A proline marks the place where a short loop leads into a helix on the DUF305 domain-containing protein of Oricola cellulosilytica, the target of this 64-residue minibinder. The structures and binding changes described here were predicted by computation, not observed in experiments.

Target sequence: MMSGMASMMTGGGNMDMMGGNAGGMEAMAGSMPRPKGDQGPSSMAFSAANADMHRAMDFVYSGDADVDFARAMIAHHEGAIAMAKIALEHGADPEILELAANVVSAQGQEVEFMKAWLAKNGQ

Starting binder: MKKRKLTDAEILRVAEVLAEAVRNGDNPDYRRDLLSELERFIRRVGAPDAVKRALWALVEEVRA

A model of the two together, with the target as the first chain:
């Protein structure tokens, strides 16, 4: 169930999923997003990384759950890595910086595994 | 709110996580990306010259 919103729509022959469309992402997919709050360099970078991740995750599923998982998780992890790099560039707290470095490392290794798996399986 | 300056030990700890990732990487593009992040981190942090030399020595060790 999508969090946040049951649709109040009554005219839906579209099998209203009670959560409606996700909202907001299609409006951002066509342009560089602006953050809703702070607009300094890190906030702009986080907003851009978020938009890029959502665009990359919005692909046509093949119906092969192994392939689709690998493709979706590559996109997800690349977004997380981008955000971790933003933290390494702009962050000041040593615990957050160390966490970010570990995200780059661990999720980077997983991305390499999934890319190799896809290539091995003709994708 | 102001954040305290990173200690030399904290800087080295972060750098070593990235360097270890370079050592363990098999894909040359992945290794170059990690190395770039390590270099960017070293350039942005404030550290005494001796610590910066140790950090750059670490970069050269893992570049090979």
């Amino acid at each position: 169930m999508m969090s946040g919103m049951a649709s109040m729509m009554t005219g839906g022959g579209n099998m209203d999923m009670m959560g409606g469309n996700a909202g907001g992402m299609e409006a951002m997919a066509g342009s560089m997003p602006r953050p809703k709050g702070d607009q300094g360099p890190s906030s702009m970078a986080f907003s851009a990384a978020n938009a890029d991740m959502h665009r990359a995750m919005d692909f046509v599923y093949s119906g092969d759950a192994d392939v689709d998982f690998a493709r979706a998780m590559i996109a997800h992890h690349e977004g997380a890595i981008a955000m971790a790099k933003i933290a390494l560039e702009h962050g000041a707290d040593p615990e957050i910086l160390e966490l970010a470095a570990n995200v780059v490392s661990a999720q980077g290794q997983e991305v390499e595994f999934m890319k190799a798996w896809l290539a091995k399986n003709g994708q | 709110m102001k954040k305290r300056k990173l200690t030399d030990a904290e800087i080295l700890r972060v750098a070593e996580v990235l360097a270890e990732a370079v050592r363990n990487g098999d894909n040359p593009d992945y290794r170059r990306d990690l190395l770039s992040e390590l270099e960017r981190f070293i350039r942005r942090v404030g550290a005494p010259d001796a610590v910066k030399r140790a950090l750059w020595a670490l970069v050269e060790e893992v570049r090979a």

That proline, Pro94, began a helical face running through Leu97 and Ala101 to Glu112, covered mainly by the binder's first helix. The binder's second helix also reached Lys85, Leu88 and Glu89 on the neighbouring target helix. Below, residues numbered 81 or higher belong to the target, and the rest to the binder. The starting design was the first lead.

## Variant 1: positions 14 and 41

Swapping valine 14 to arginine and phenylalanine 41 to valine ranked worse than the start. Val14 in the first helix had rested on the target's Leu97, while Phe41 in the second grazed Leu88 and Leu97. The variant could not be placed reliably, but a charge beside these leucines or the loss of the ring could have hurt.

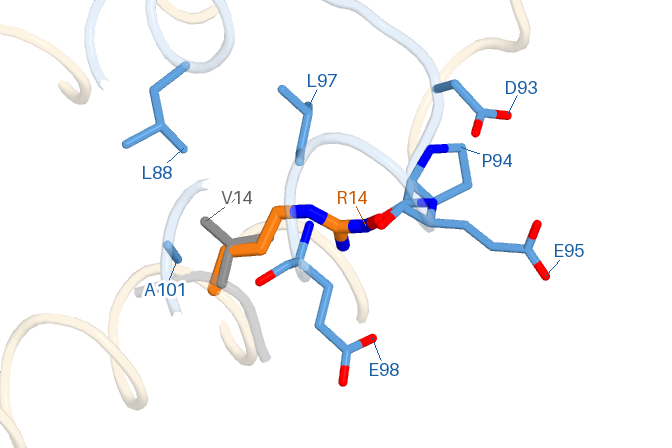
Valine 14 to arginine near Pro94, Leu97 and Glu98, with the old side chain gray, the new one orange and target residues blue. The close-ups each come from a single predicted structure, whose polar contacts are dashed; the text goes by what most predictions agree on, which may be fewer bonds.

## Variant 2: positions 10 and 33

Glutamate 10 to leucine with aspartate 33 to glutamate scored below the current lead. Glu10 had lain against Pro94, and Asp33 had formed a salt bridge with Lys85. Both swaps looked chemically reasonable, and with the binding geometry uncertain, the contacts offered no explanation.

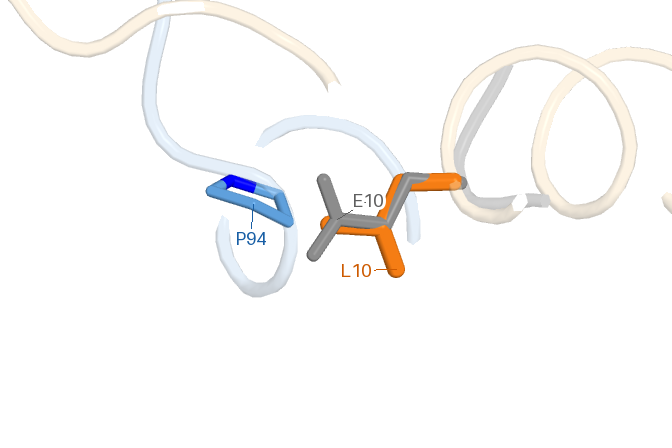
Glutamate 10 to leucine beside the target's Pro94.

## Variant 3: positions 14 and 27

Valine 14 to tyrosine plus asparagine 27 to lysine was predicted to diminish binding. Asn27, in the loop between the binder's helices, had hydrogen-bonded to Glu112. Lysine might have suited that acid, while tyrosine may have been too bulky against Leu97, but no dependable complex emerged to test either idea.

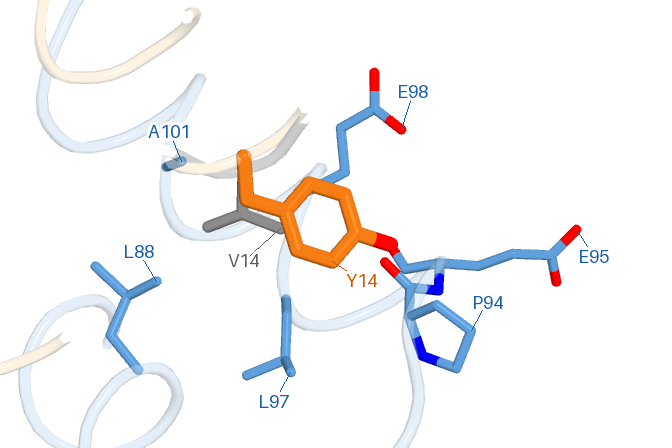
Valine 14 to tyrosine near Pro94, Leu97 and Ala101, laid onto the earlier design's pose.

## Variant 4: positions 10 and 18

The pairing of glutamate 10 to threonine and leucine 18 to glutamate ranked worse. The original residues had touched Pro94 and Ala101 respectively. The new arrangement was uncertain, though an acid at position 18 would plausibly pay a penalty for shedding water in nonpolar surroundings.

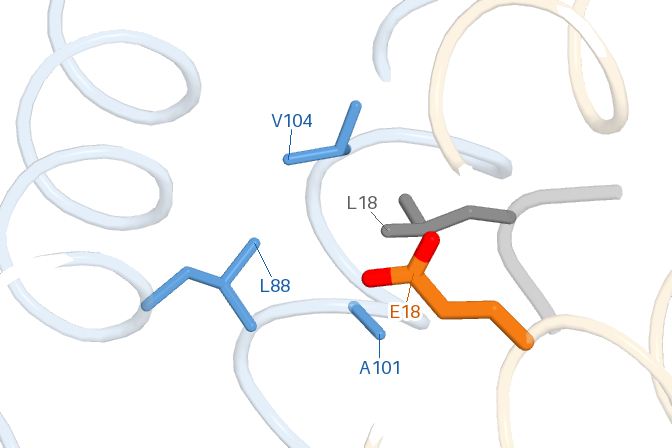
Leucine 18 to glutamate near Leu88, Ala101 and Val104.

## Variant 5: positions 4 and 40

With arginine 4 to leucine and arginine 40 to lysine, the design scored below the lead. Arg4, in the opening loop, had only brushed Ala92 and Pro94, whereas Arg40 had made a salt bridge with Glu89. Lysine kept the charge without arginine's broad hydrogen-bonding group, but the model was too unsure of the complex to show whether that mattered.

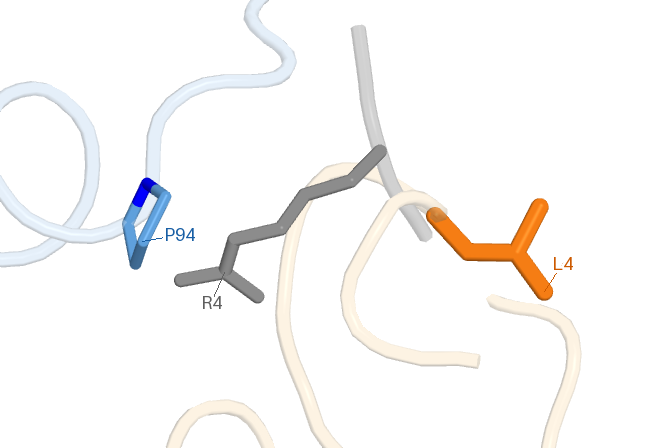
Arginine 4 to leucine near Pro94, laid onto the earlier design's pose.

## Variant 6: position 21

Alanine 21 to leucine left the ranking about level. Alanine in this first-helix position had touched only Ser105, and leucine also reached Ala101 and Asn102. Meanwhile Val17 moved off those residues toward Glu98, so the larger side chain seemed to redistribute the packing. The swap was not kept.

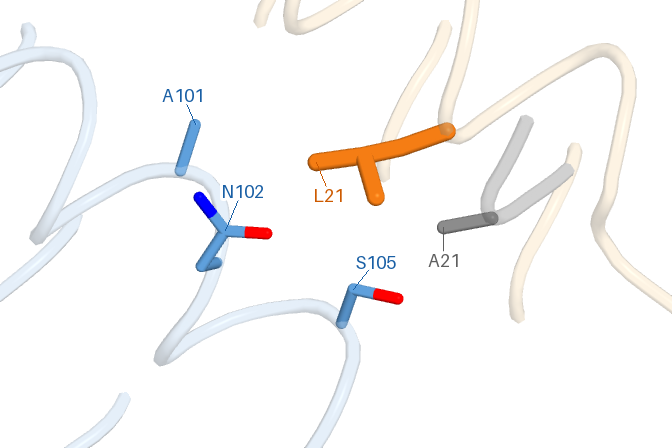
Alanine 21 to leucine against Ala101, Asn102 and Ser105.

## Variant 7: positions 6 and 21

Leucine 6 to asparagine together with alanine 21 to methionine ranked worse and had no trustworthy placement. Leu6 had reached from the opening loop to Pro94 and Leu97, a nonpolar patch that asparagine would cover poorly. Methionine's effect near Ser105 could not be separated out.

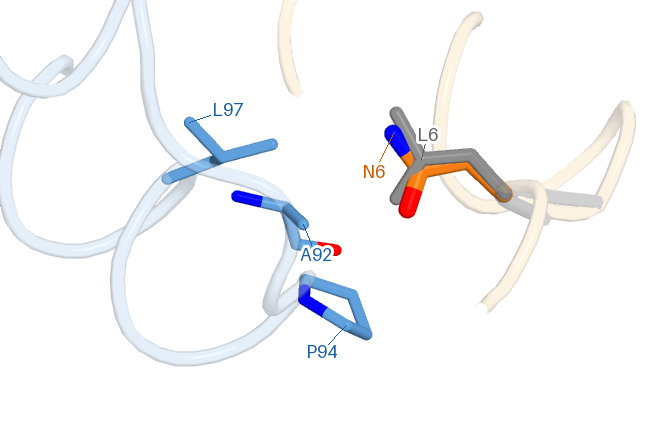
Leucine 6 to asparagine near Ala92, Pro94 and Leu97, laid onto the earlier design's pose.

## Variant 8: positions 18 and 30

Predicted binding diminished with leucine 18 to tyrosine and tyrosine 30 to asparagine. Tyr30, in the second helix, had lain over Gly108 and Glu112 and hydrogen-bonded to the backbone of Ser105 and Gln109. The new contacts were unresolved, leaving both a polar residue at 30 and crowding near Ala101 at 18 as possible causes.

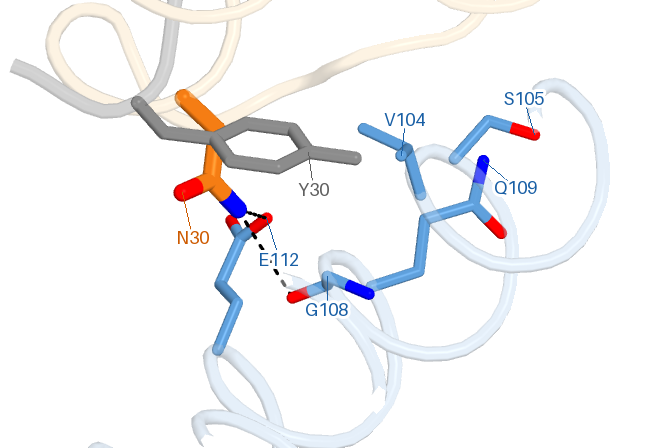
Tyrosine 30 to asparagine near Ser105, Gly108, Gln109 and Glu112.

## Variant 9: positions 17 and 21

Valine 17 to histidine with alanine 21 to leucine ranked better, and both swaps entered the current lead. Val17 had packed against Ala101 and Asn102. Histidine instead lay along Glu98 and hydrogen-bonded to Asn102, while Leu21 covered Ala101 and Ser105. Since Leu21 alone had been neutral, the gain pointed to histidine supplying a polar partner for Asn102, possibly with the leucine's help.

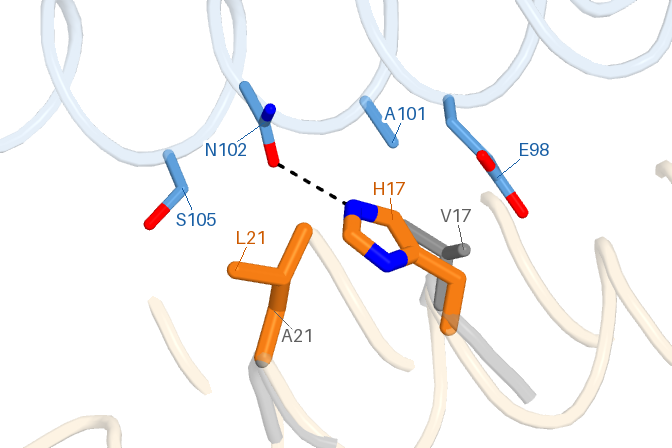
Valine 17 to histidine and alanine 21 to leucine near Glu98, Ala101, Asn102 and Ser105, with the old binder laid onto the new pose.

## Variant 10: positions 37 and 44

Glutamate 37 to lysine and arginine 44 to leucine together scored far below the lead. Glu37 had packed against Lys85 and Leu88, and Arg44 had hydrogen-bonded to the backbone of Leu88, Glu89 and Gly91, where the target helix ended. No reliable complex was obtained, but leucine's side chain could not make those bonds, and Lys37 might have repelled Lys85.

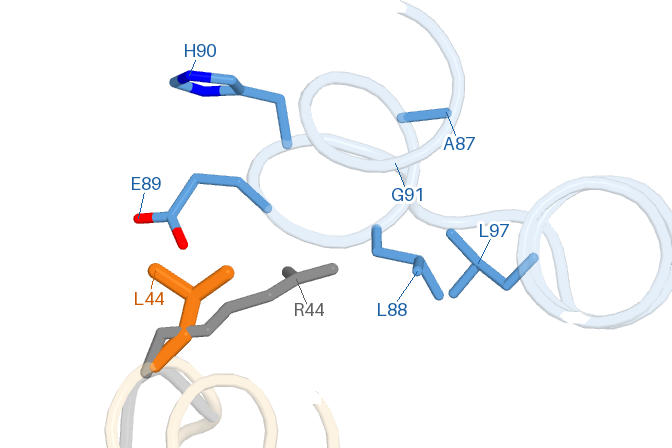
Arginine 44 to leucine near Leu88, Glu89, His90 and Gly91, laid onto the earlier design's pose.

## Variant 11: positions 18 and 27

Leucine 18 to isoleucine plus asparagine 27 to valine was predicted to boost binding, and the pair was carried forward. Ile18 only skimmed Leu88 and Ala101, where leucine had packed on Ala101. Asn27 had by now drifted almost clear of Glu112, whereas valine settled against both Gln109 and Glu112. Tyr30 also picked up Ile81 and Val111. Closer packing at this end may have helped, though neither swap was tested alone.

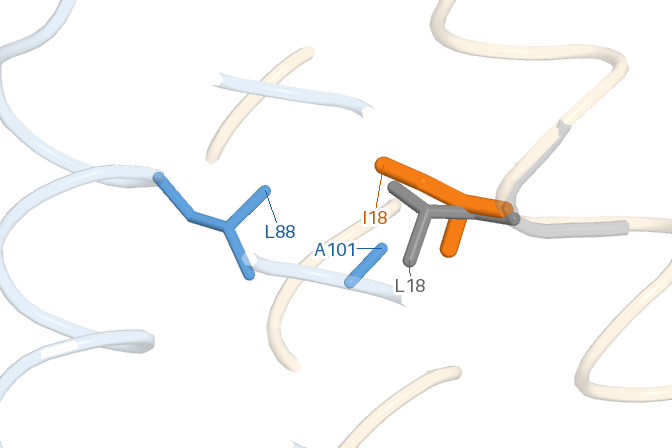
Leucine 18 to isoleucine near Leu88 and Ala101.

## Variant 12: position 14

Valine 14 to isoleucine ranked worse. Both residues touched Pro94 and Leu97, but the binder's neighbouring Arg13 lost its packing against Glu98. Together with the arginine and tyrosine variants, this suggested little room for anything larger than valine.

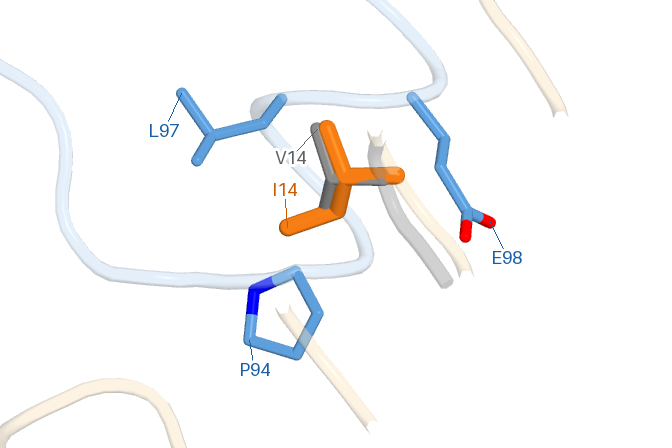
Valine 14 to isoleucine near Pro94, Leu97 and Glu98.

## Variant 13: positions 27 and 37

The variant combining valine 27 to alanine and glutamate 37 to arginine ranked far worse. Alanine lost Gln109 and scarcely reached Glu112. Arg37 retained the packing on Lys85 and Leu88 but brought a positive charge close to that lysine, and Leu34 left Ala101. Either repulsion or thinner packing could have contributed.

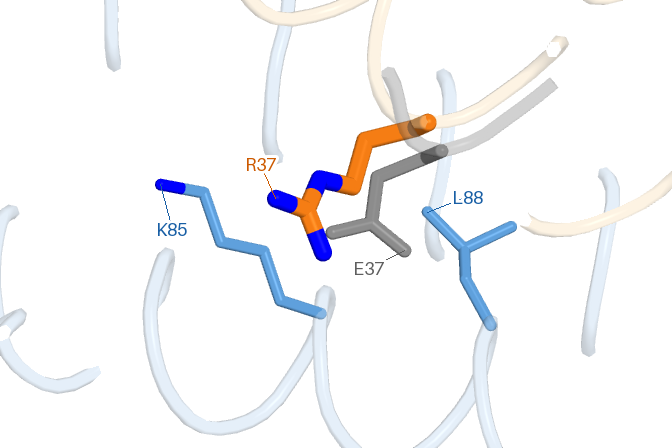
Glutamate 37 to arginine beside Lys85 and Leu88.

## Variant 14: position 17

Histidine 17 to alanine scored below the lead. Alanine still touched Glu98 but could not hydrogen-bond to Asn102, and Leu21's new contact with that asparagine apparently did not compensate. This single swap supported the value of histidine's polar ring.

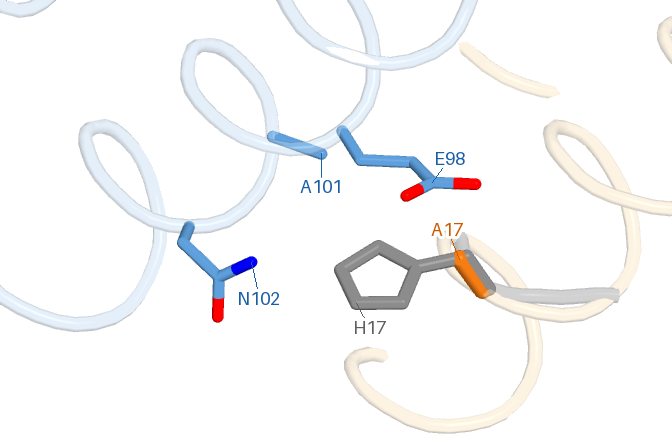
Histidine 17 to alanine near Glu98, Ala101 and Asn102.

## Variant 15: positions 18 and 27

Isoleucine 18 to serine with valine 27 to isoleucine was predicted to diminish binding sharply. Ile27 kept valine's contacts with Gln109 and Glu112, while Ser18 lost only a faint touch on Leu88. Such small contact changes did not explain the drop. One possibility was that position 18 needed nonpolar bulk to support the binder's own fold.

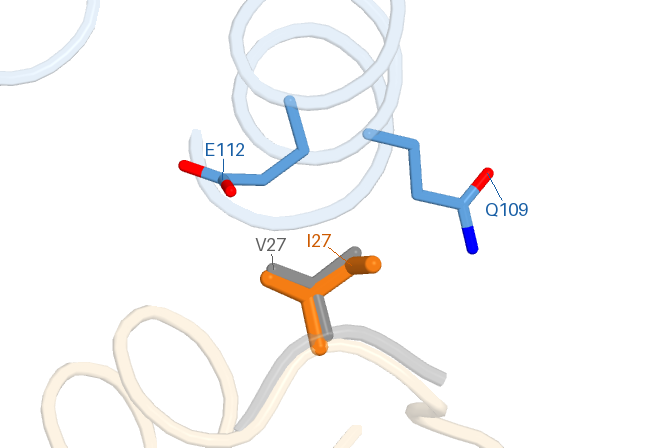
Valine 27 to isoleucine against Gln109 and Glu112.

## Variant 16: positions 17 and 27

Swapping histidine 17 to lysine and valine 27 to histidine ranked far worse. Lysine preserved both the Glu98 packing and the Asn102 hydrogen bond. His27, however, lost Gln109 and hardly met Glu112, and Tyr30 slipped off Ile81 and Val111. The visible losses lay near position 27, although the flexible lysine may have carried its own cost.

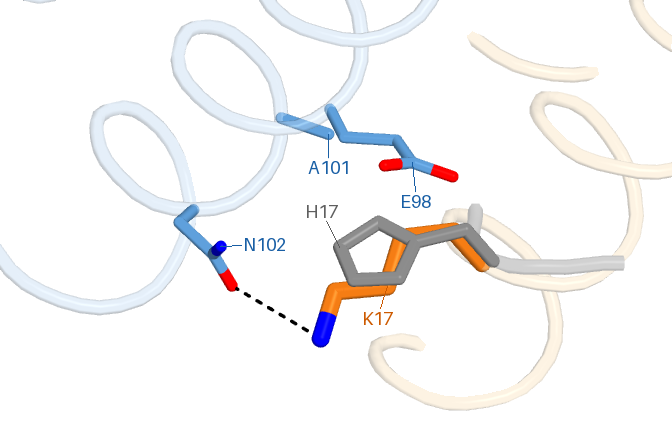
Histidine 17 to lysine near Glu98, Ala101 and Asn102.

## Variant 17: positions 33 and 37

Aspartate 33 to alanine plus glutamate 37 to aspartate scored far below the lead. Ala33 gave up the salt bridge to Lys85, while Asp37 formed one and kept the packing on Lys85 and Leu88. Leu34 lost Ala101. The position of the acid therefore seemed to matter, though either swap could have been responsible.

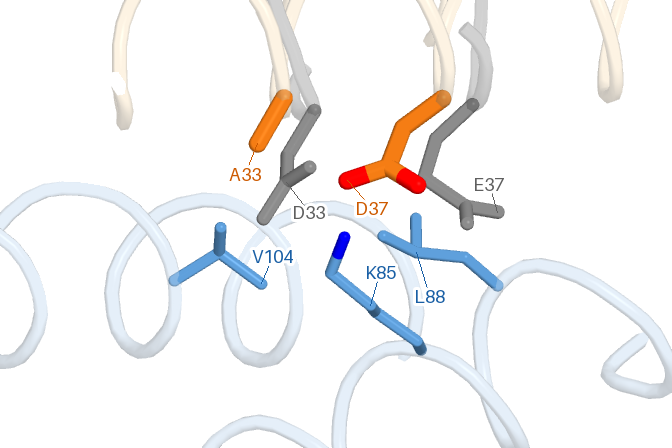
Glutamate 37 to aspartate and aspartate 33 to alanine near Lys85, Leu88 and Val104.

## Variant 18: position 30

Tyrosine 30 to valine ranked better and became the current lead. The ring had been lying on Ile81, Gly108 and Val111, and valine sat against Ser105, Gly108 and Gln109. Because glycine has no side chain, a compact nonpolar group may have fitted the helix surface more closely there. The gain came even though Val27 left Gln109 and the binder's Asp29 approached the like-charged Glu112.

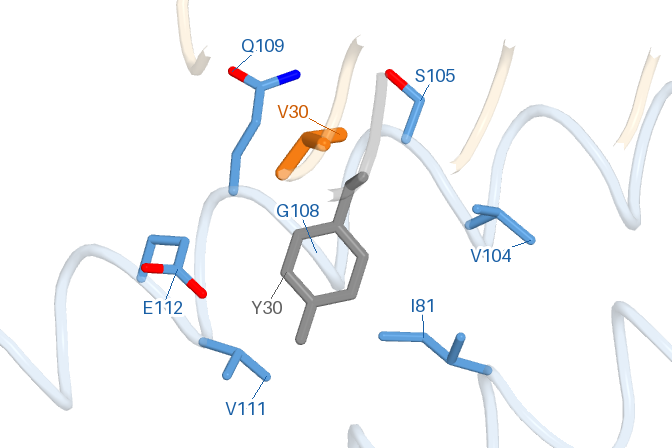
Tyrosine 30 to valine near Ile81, Ser105, Gly108, Gln109 and Val111.

## Variant 19: positions 17 and 41

Histidine 17 to serine with phenylalanine 41 to tryptophan ranked far worse. Serine stayed against Glu98 but lost the Asn102 hydrogen bond. Trp41 bonded to the backbone of Leu88, which phenylalanine had only grazed, yet Glu37 lost Leu88 and Arg44 lost its bond to Gly91. The larger ring may have displaced its neighbours, adding to the loss at 17.

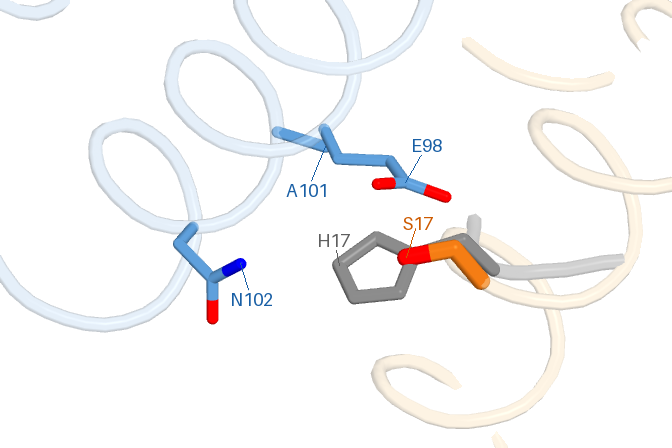
Histidine 17 to serine near Glu98, Ala101 and Asn102.

## The final design and the target's preferences

Variant 18 was the best overall, ranking far better than the start with a confidently predicted interface. It carried valine 17 to histidine, leucine 18 to isoleucine, alanine 21 to leucine, asparagine 27 to valine and tyrosine 30 to valine.

Final binder: MKKRKLTDAEILRVAEHIAELVRNGDVPDVRRDLLSELERFIRRVGAPDAVKRALWALVEEVRA

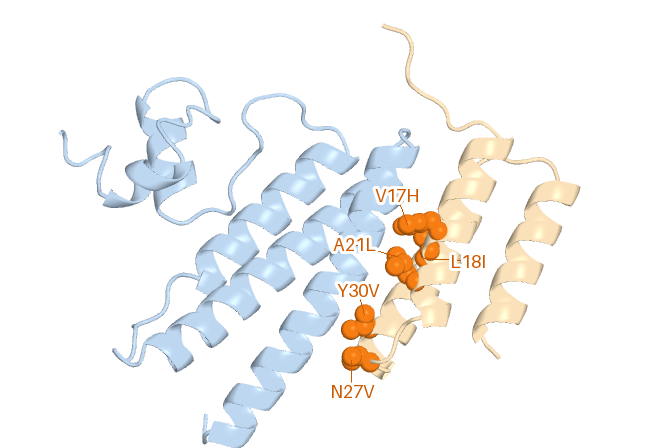
The final complex, with the target pale blue, the binder pale orange and side chains that differ from the start as orange spheres.

The predictions favored closely fitted nonpolar side chains along the target's helical face: Leu6 and Val14 at the Pro94 and Leu97 patch, Leu21 over Ala101 and Ser105, Val30 over Gly108 and Val27 beside Glu112, with Ile18 nearby. Among these, histidine at 17 was the preferred partner for Asn102. Single swaps gave the clearest support to positions 14, 17 and 30.

Around that strip, the best-ranked design kept charged partners: Arg4 with Asp93, Arg13 with Glu98, Asp33 and Glu37 beside Lys85, Arg40 with Glu89, and Arg44 bonded to the backbone at the helix end. The predictions argued against enlarging position 14 or shortening 17. Less certainly, since the swaps came in pairs, they disfavored polar residues at 6 and 18, positive charge at 37, replacing Phe41, and removing Asp33 or Arg44.